The target was a nucleic acid-binding protein from Verrucomicrobiae.

Target sequence: MNFVLDSSLALAFVLEDEAAPATDQILDTLGQGARALVPALWRWEVANVLVLAERRKRISSAAAHRHLAHLKSLPIEVDETALEEAWSATHLLAHKHKLTSYDAAYLEMAIRHGLALGSLDVELRSAAKVEQVPLLPAKLARQ

Starting minibinder sequence: MSPEEKERAFKRNLLFVAFELQQRIAAAGGKMSPEEIYEAALEIMKVMLTDEQLAEARRRYGLR

Computed backbone of the complex, before any changes:
């Protein structure tokens, strides 16, 4: 089974202080044959978060390099059509749900492909519920 | 770190080694079953594992 993967969930796969049982279970599905679908901008978003985490001394330079290598190893497919929707369906979703265009791109892909959306971002998850898009993880662990 | 957190961390590391191997095998035009990939990943990791950790991993994945 495939799913759309945003940067928040992807980073939880590698950042130790964001690791949780629910996100580890999703990572397990990739090990069992699931594939992640991302827009082209996903690599830039992930890299930017890791650059900032390193700059803020949240992680070492060695850890940032290792995390990028790990994320590169994931069974990920880029949806090239997502870029074509940036000024059409994605823009409309961003407006409807008060999302950034970047966040709306993940939602647009999930709708168009009929896939679950993998995200830890509360506002993006809220928009997905309105659009009847299944979420991964189904519930956020809170405390 | 709790035992549960250690087990999850080990599993994440194993998965990433397996992902790397799978990509290298595919790039070379090869094919391995998931079971073979995990066994090879455990062999790569075993220099870093206690015998108990290795035995637990083999049980968890149904490996020899």
């Amino acid at each position: 089974m495939n799913f759309v993967l945003d940067s928040s969930l992807a980073l939880a796969f590698v950042l130790e202080d964001e690791a949780a049982p629910a996100t580890d279970q999703i990572l397990d599905t990739l090990g069992q044959g699931a594939r992640a679908l991302v827009p082209a901008l996903w690599r830039w978003e992930v890299a930017n978060v890791l650059v900032l985490a390193e700059r803020r001394k949240r992680i070492s330079s060695a850890a940032a390099h290792r995390h990028l290598a790990h994320l590169k190893s994931l069974p990920i497919e880029v949806d090239e059509t997502a870029l074509e929707e940036a000024w059409s369906a994605t823009h409309l979703l961003a407006h409807k749900h008060k999302l950034t265009s970047y966040d709306a791109a993940y939602l647009e892909m999930a709708i168009r492909h009929g896939l679950a959306l993998g995200s830890l971002d509360v506002e993006l998850r809220s928009a997905a519920k309105v659009e009847q898009v299944p979420l991964l993880p189904a519930k956020l662990a809170r405390q | 770190m709790s035992p549960e957190e250690k087990e999850r961390a080990f599993k994440r590391n194993l998965l990433f080694v397996a992902f790397e191997l799978q990509q290298r095998i595919a790039a070379a035009g090869g094919k391995m079953s998931p079971e073979e990939i995990y066994e090879a990943a455990l062999e790569i990791m075993k220099v870093m594992l206690t015998d108990e950790q290795l035995a637990e991993a083999r049980r968890r994945y149904g490996l020899r």

All structures and binding effects described here were predicted by computation, and none was measured in a laboratory.

The first candidate carried K11->Q, Q23->K and V47->Y, and was predicted to weaken binding relative to the starting design. On the binder's first helix, K11 had formed a salt bridge with target D28, while Q23 had hydrogen-bonded to the backbone of target K72, S73 and L74. Binder V47, on the second helix, had no steady contact. The candidate could not be placed reliably on the target, so no single edit could be blamed, and the starting design remained the incumbent.

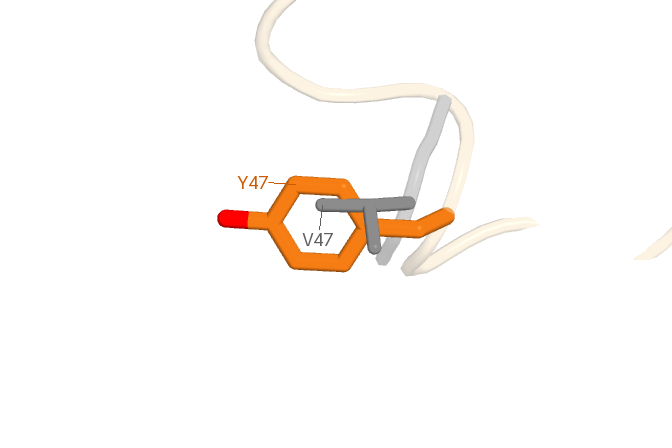
The V47->Y edit overlaid on the earlier pose, with the old side chain gray and the new one orange; target residues, blue in the close-ups, are too distant to appear here. Dashes in these pictures mark polar contacts in a single prediction; the text follows the consensus of the predictions, so the two can differ.

Next came L15->R, F16->L and V47->F, which together were predicted to diminish binding. Binder L15 had rested against target L27 and D28, and its first-helix neighbour F16 against target V14, L27, H70 and L74. Adding a charge and shrinking an aromatic side chain may have spoiled this largely hydrophobic packing, but there was no dependable model of the new complex to check.

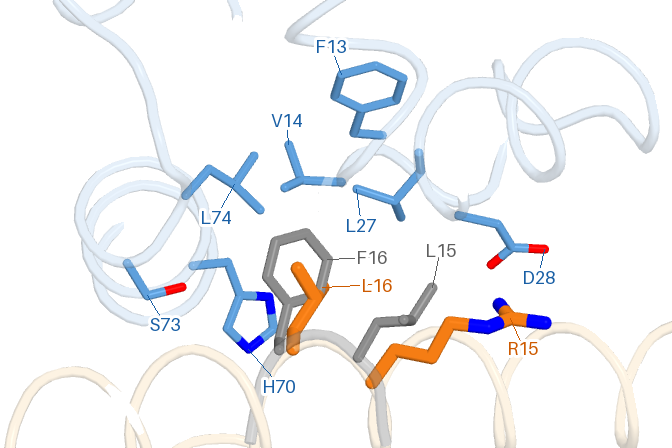
F16->L and L15->R, with target F13, V14, L27, D28, H70, S73 and L74.

On its own, L15->F was predicted to weaken binding. The leucine's fit against target L27 and D28 gave way to an uncertain binding mode. Since phenylalanine is also hydrophobic, the bulk or rigidity of its ring was the likelier problem.

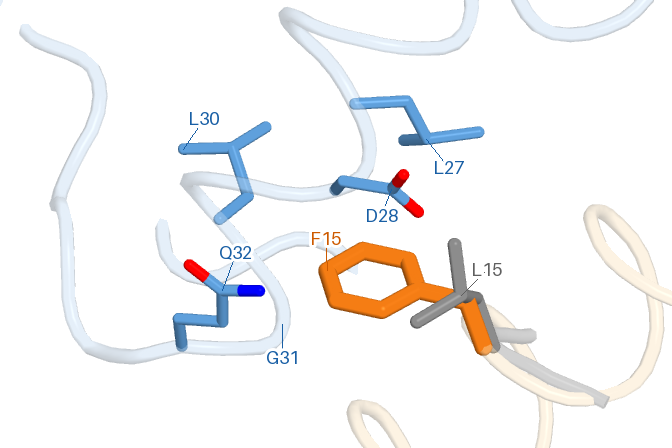
L15->F beside target L27, D28, L30, G31 and Q32.

The pair M1->R and L15->N was predicted to strengthen binding, and this candidate became the incumbent. At the binder's N-terminus, where methionine had no steady partner, R1 formed a salt bridge with target E16. Binder N15 traded the leucine's packing for a hydrogen bond to target D28. Elsewhere, binder M48 settled against target A69 and H70, with a backbone hydrogen bond to the histidine, while binder R8 and K11 lost their salt bridges and R12 stopped packing against target D24. Either edit, or the wider adjustment, could have supplied the gain.

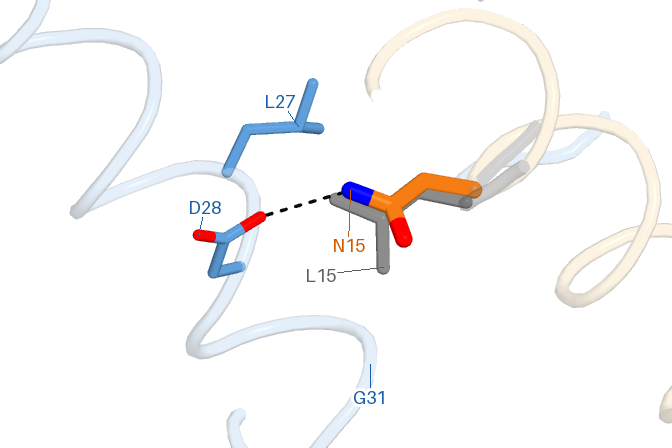
L15->N beside target L27, D28 and G31.

Combining R8->I, F16->P and M48->Y was predicted to diminish binding sharply. Binder R8 had only grazed target P21 and D24, but binder F16 had nestled among target F13, V14, L27, H70 and L74, and M48 had tied the binder's second helix to the target. No reliable pose emerged. Proline both removes the ring and disrupts helical hydrogen bonding, making it a natural suspect, although it was not tested alone.

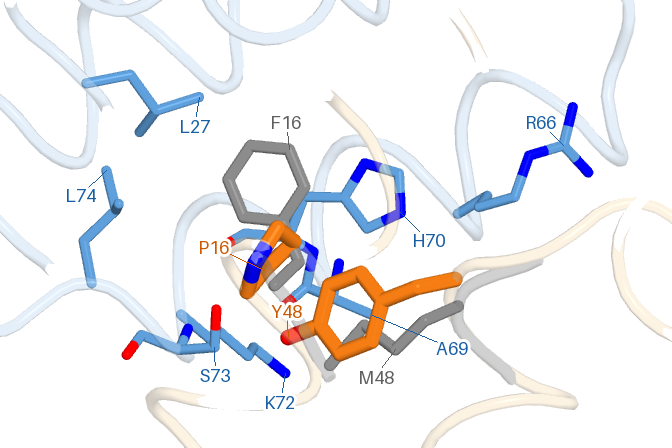
F16->P and M48->Y overlaid on the earlier pose, near target L27, A69, H70 and L74.

With N13->S, predicted binding was essentially unchanged. Asparagine and serine both sat at the edge of contact with target H70, so this first-helix position apparently accepted either small polar group. Binder R8 regained its salt bridge with target D24, and binder R12 its packing there, without a clear benefit. The incumbent stayed.

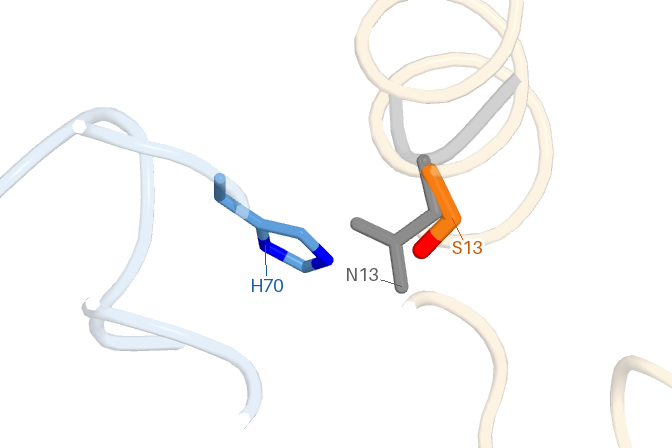
N13->S next to target H70.

A candidate bearing N15->M, F16->L and M48->F was predicted to weaken binding greatly. It removed the hydrogen-bonding partner of target D28, shrank the side chain in the hydrophobic patch, and put a rigid ring where methionine had met target A69 and H70. Its placement was uncertain. It shared F16->L with an earlier losing candidate, a suggestive link, though other edits were present both times.

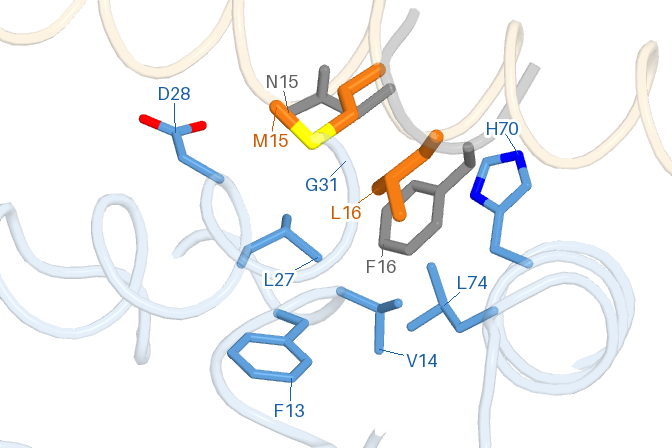
F16->L and N15->M, with target F13, V14, L27, D28, G31, H70 and L74.

The single edit A9->G left predicted binding about where it was. This first-helix alanine had only brushed target E16, and glycine did the same. The methyl group seemed to contribute little, and the edit was not kept.

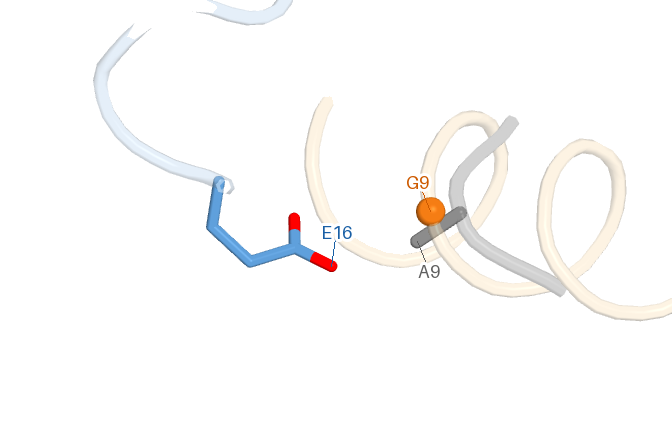
A9->G next to target E16.

R12->P was predicted to diminish binding severely. In the incumbent, this first-helix arginine formed salt bridges with target E16 and D24 and lay against target L27. Proline offers neither the charge nor the reach and may also have distorted the helix, though the model was too uncertain to show which mattered.

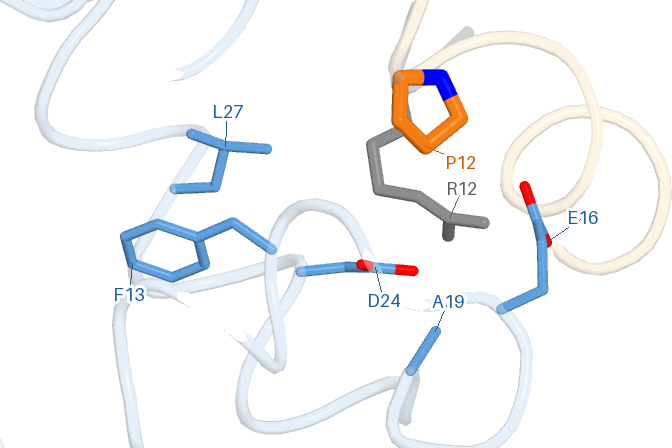
R12->P overlaid on the earlier pose, with target F13, E16, A19, D24 and L27.

At the same position, R12->I was predicted to weaken binding by a wide margin, and no trustworthy pose was found. Isoleucine sits in a helix far more readily than proline and could in principle touch target L27, but it cannot pair with carboxylates. Together, the two substitutions suggested that the long, positively charged side chain itself was needed.

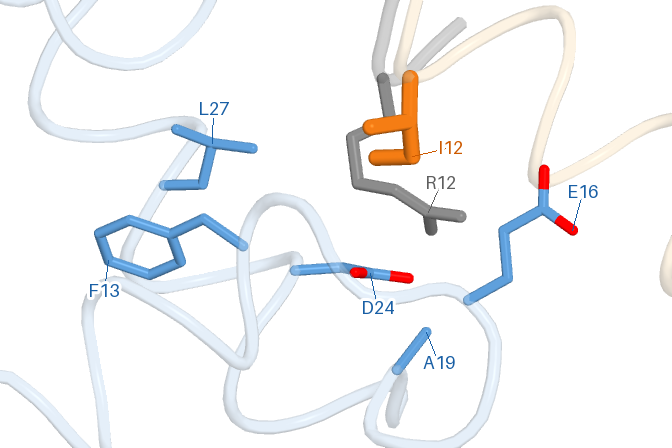
R12->I among target F13, E16, A19, D24 and L27.

The next candidate combined R8->K, R12->E and N15->H, and was predicted to diminish binding substantially. Binder position 8 kept its charge, while histidine replaced the asparagine that had bonded to target D28. Glutamate put a negative charge where arginine had bridged target E16 and D24. Repulsion would fit the other results at binder position 12, but the new contacts could not be established.

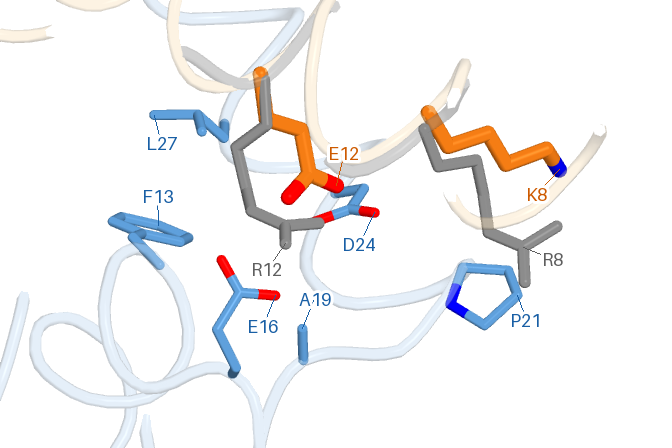
R12->E and R8->K overlaid on the earlier pose, near target E16, P21, D24 and L27.

Q23->K, by itself, was predicted to boost binding greatly, giving a new incumbent. The glutamine had by now been hydrogen-bonding only to the backbone of target S73. Lysine kept the packing against that serine and bonded to the backbone of target K72, S73 and L74, while binder R12 regained its packing against target D24. A target helix ends at S73, and the exposed carbonyls at a helix's C-terminal end suit an ammonium group. Since glutamine had reached the same residues in the starting design, charge may have been the real advantage. The first candidate had also contained this edit, so its companions or its different background presumably masked the benefit.

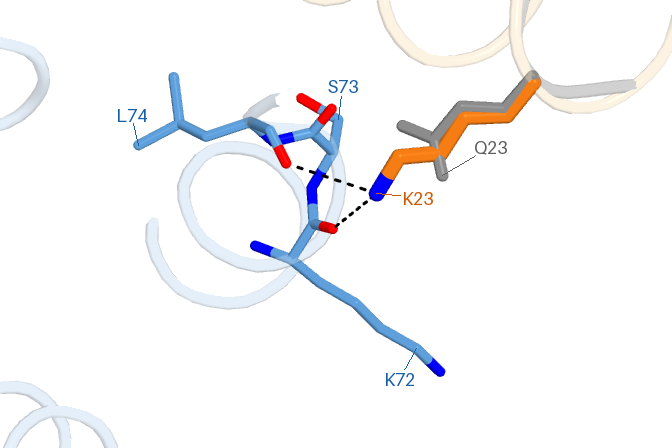
Q23->K beside target K72, S73 and L74.

Together, N13->Q and T50->A were predicted to weaken binding markedly. The longer binder Q13 gained a hydrogen bond to target H70, but alanine in the binder's loop kept little of the threonine's packing against target R66. Binder K23 also lost its bond to the backbone of target L74. Those losses may have outweighed the added hydrogen bond, though the two edits were not separated.

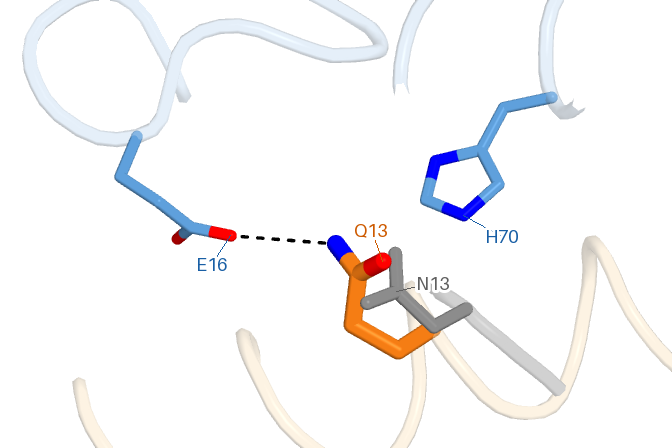
N13->Q with target E16 and H70.

F16->L was then tried alone and was predicted to diminish binding steeply. The phenylalanine had contacted target F13, V14, L27, H70 and L74, whereas the leucine candidate found no well-defined position. This isolated an edit previously seen only in combinations. Hydrophobicity alone was apparently insufficient, and the patch probably needed the broad ring to span it.

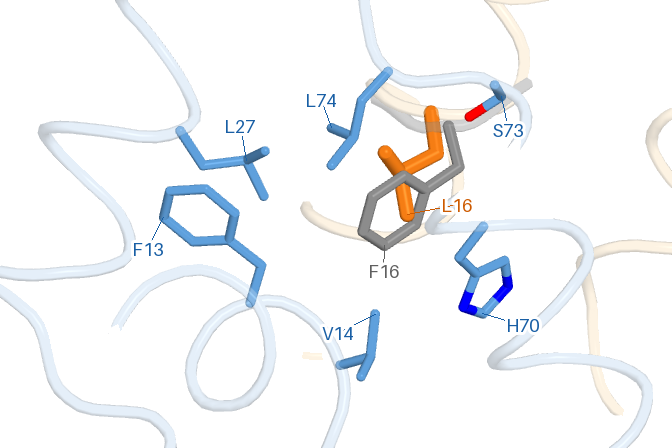
F16->L overlaid on the earlier pose, with target F13, V14, L27, H70, S73 and L74.

The combination of N15->L, A18->Q and K31->L was predicted to boost binding, and all three edits passed into the incumbent. The restored binder L15 exchanged a hydrogen bond to target D28 for packing against target L27. One helical turn along, binder Q18 reached the backbone of target G31 with a hydrogen bond, where alanine had made no lasting contact. The binder's own position 31, in a loop, had no steady contact before or after. The new bond and the leucine packing were both plausible contributors, but neither was tested separately.

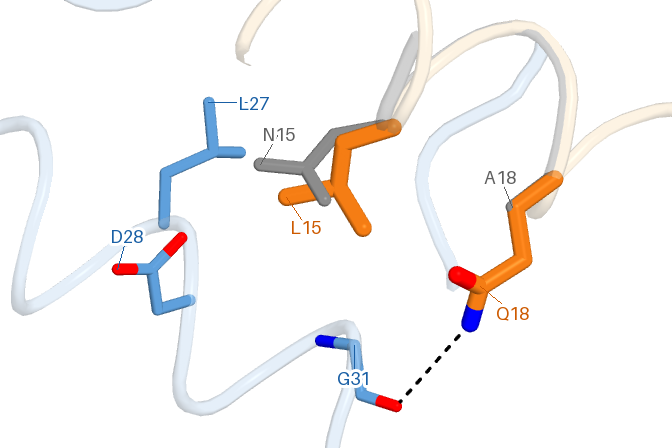
N15->L and A18->Q beside target L27, D28 and G31.

Introducing L15->R, V47->E and M48->F was predicted to weaken binding. Locally, each looked reasonable: binder R15 formed a salt bridge with target D28, binder E47 hydrogen-bonded to target H65, and binder F48 added target S73 to the methionine's contacts. However, binder Q18 and K23 lost their bonds to the backbone of target G31 and S73, respectively, and binder R12 no longer packed against target D24. The new contacts seemed to come at the expense of more useful ones.

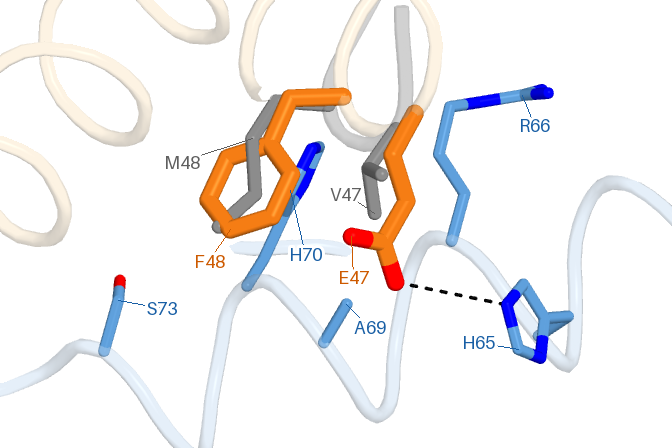
M48->F and V47->E, with target H65, R66, A69, H70 and S73.

A candidate with N13->K, V47->E and L63->R was predicted to diminish binding heavily. Binder K13 gained a salt bridge with target E16 and leaned on target H70, while binder position 47 still only skimmed target R66 and A69, and binder position 63 stayed out of steady contact. Binder L15 picked up target D28, but binder T50 lost its packing against target R66. These contacts did not readily explain so large a drop.

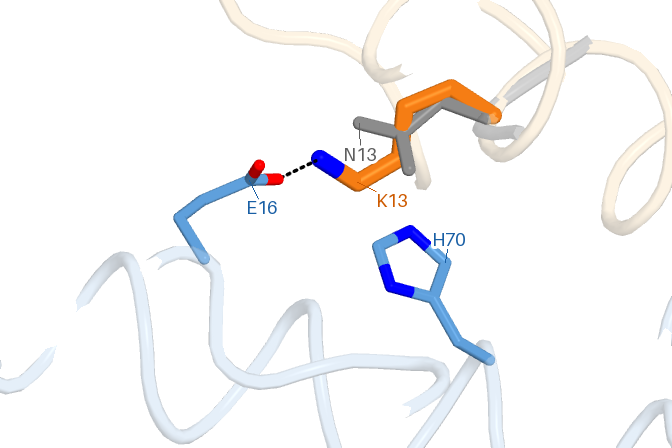
N13->K with target E16 and H70.

The best design overall was therefore the incumbent formed by N15->L, A18->Q and K31->L. With position 15 back at leucine, it differed from the start by M1->R, A18->Q, Q23->K and K31->L. Its interface was modelled with confidence, and these edits together were predicted to strengthen binding greatly.

Final minibinder sequence: RSPEEKERAFKRNLLFVQFELQKRIAAAGGLMSPEEIYEAALEIMKVMLTDEQLAEARRRYGLR

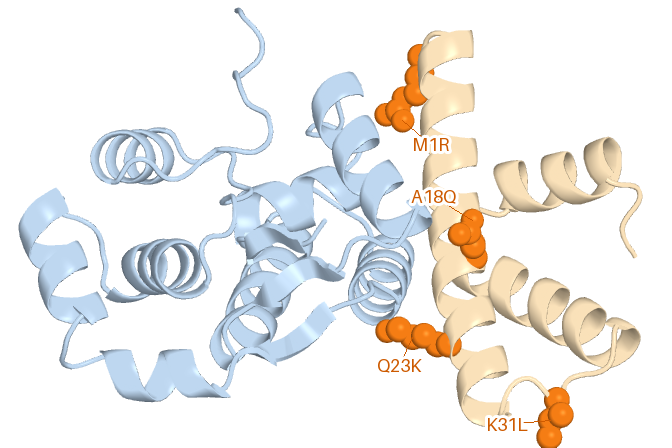
The whole final complex, with the target pale blue, the binder pale orange and the side chains that differ from the start as orange spheres.

Against this target, the predictions favored a first helix with a hydrophobic centre and a positive charge on either side. Binder F16 covered the patch around target F13, V14, L27, H70 and L74, and binder F19, never edited, lay against target L27, L30, G31, S73, L74 and P75. On one side, binder R12 paired with target E16 and D24, supported by binder R8. On the other, binder K23 met the backbone at the end of a target helix, the only gain traced to a single edit. Leucine or asparagine at binder position 15 and glutamine at 18 appeared in improved candidates, while binder M48 and T50 extended the interface to target R66, A69 and H70.

The predictions disfavored shrinking binder F16 to leucine, removing or reversing the charge of R12, and placing phenylalanine at position 15 or proline in the first helix. Edits at binder positions 47, 48 and 50 also fared poorly, though only ever in combinations. Extra polar contacts did not pay when they came with the loss of the backbone bonds made by binder K23 or the packing of binder T50.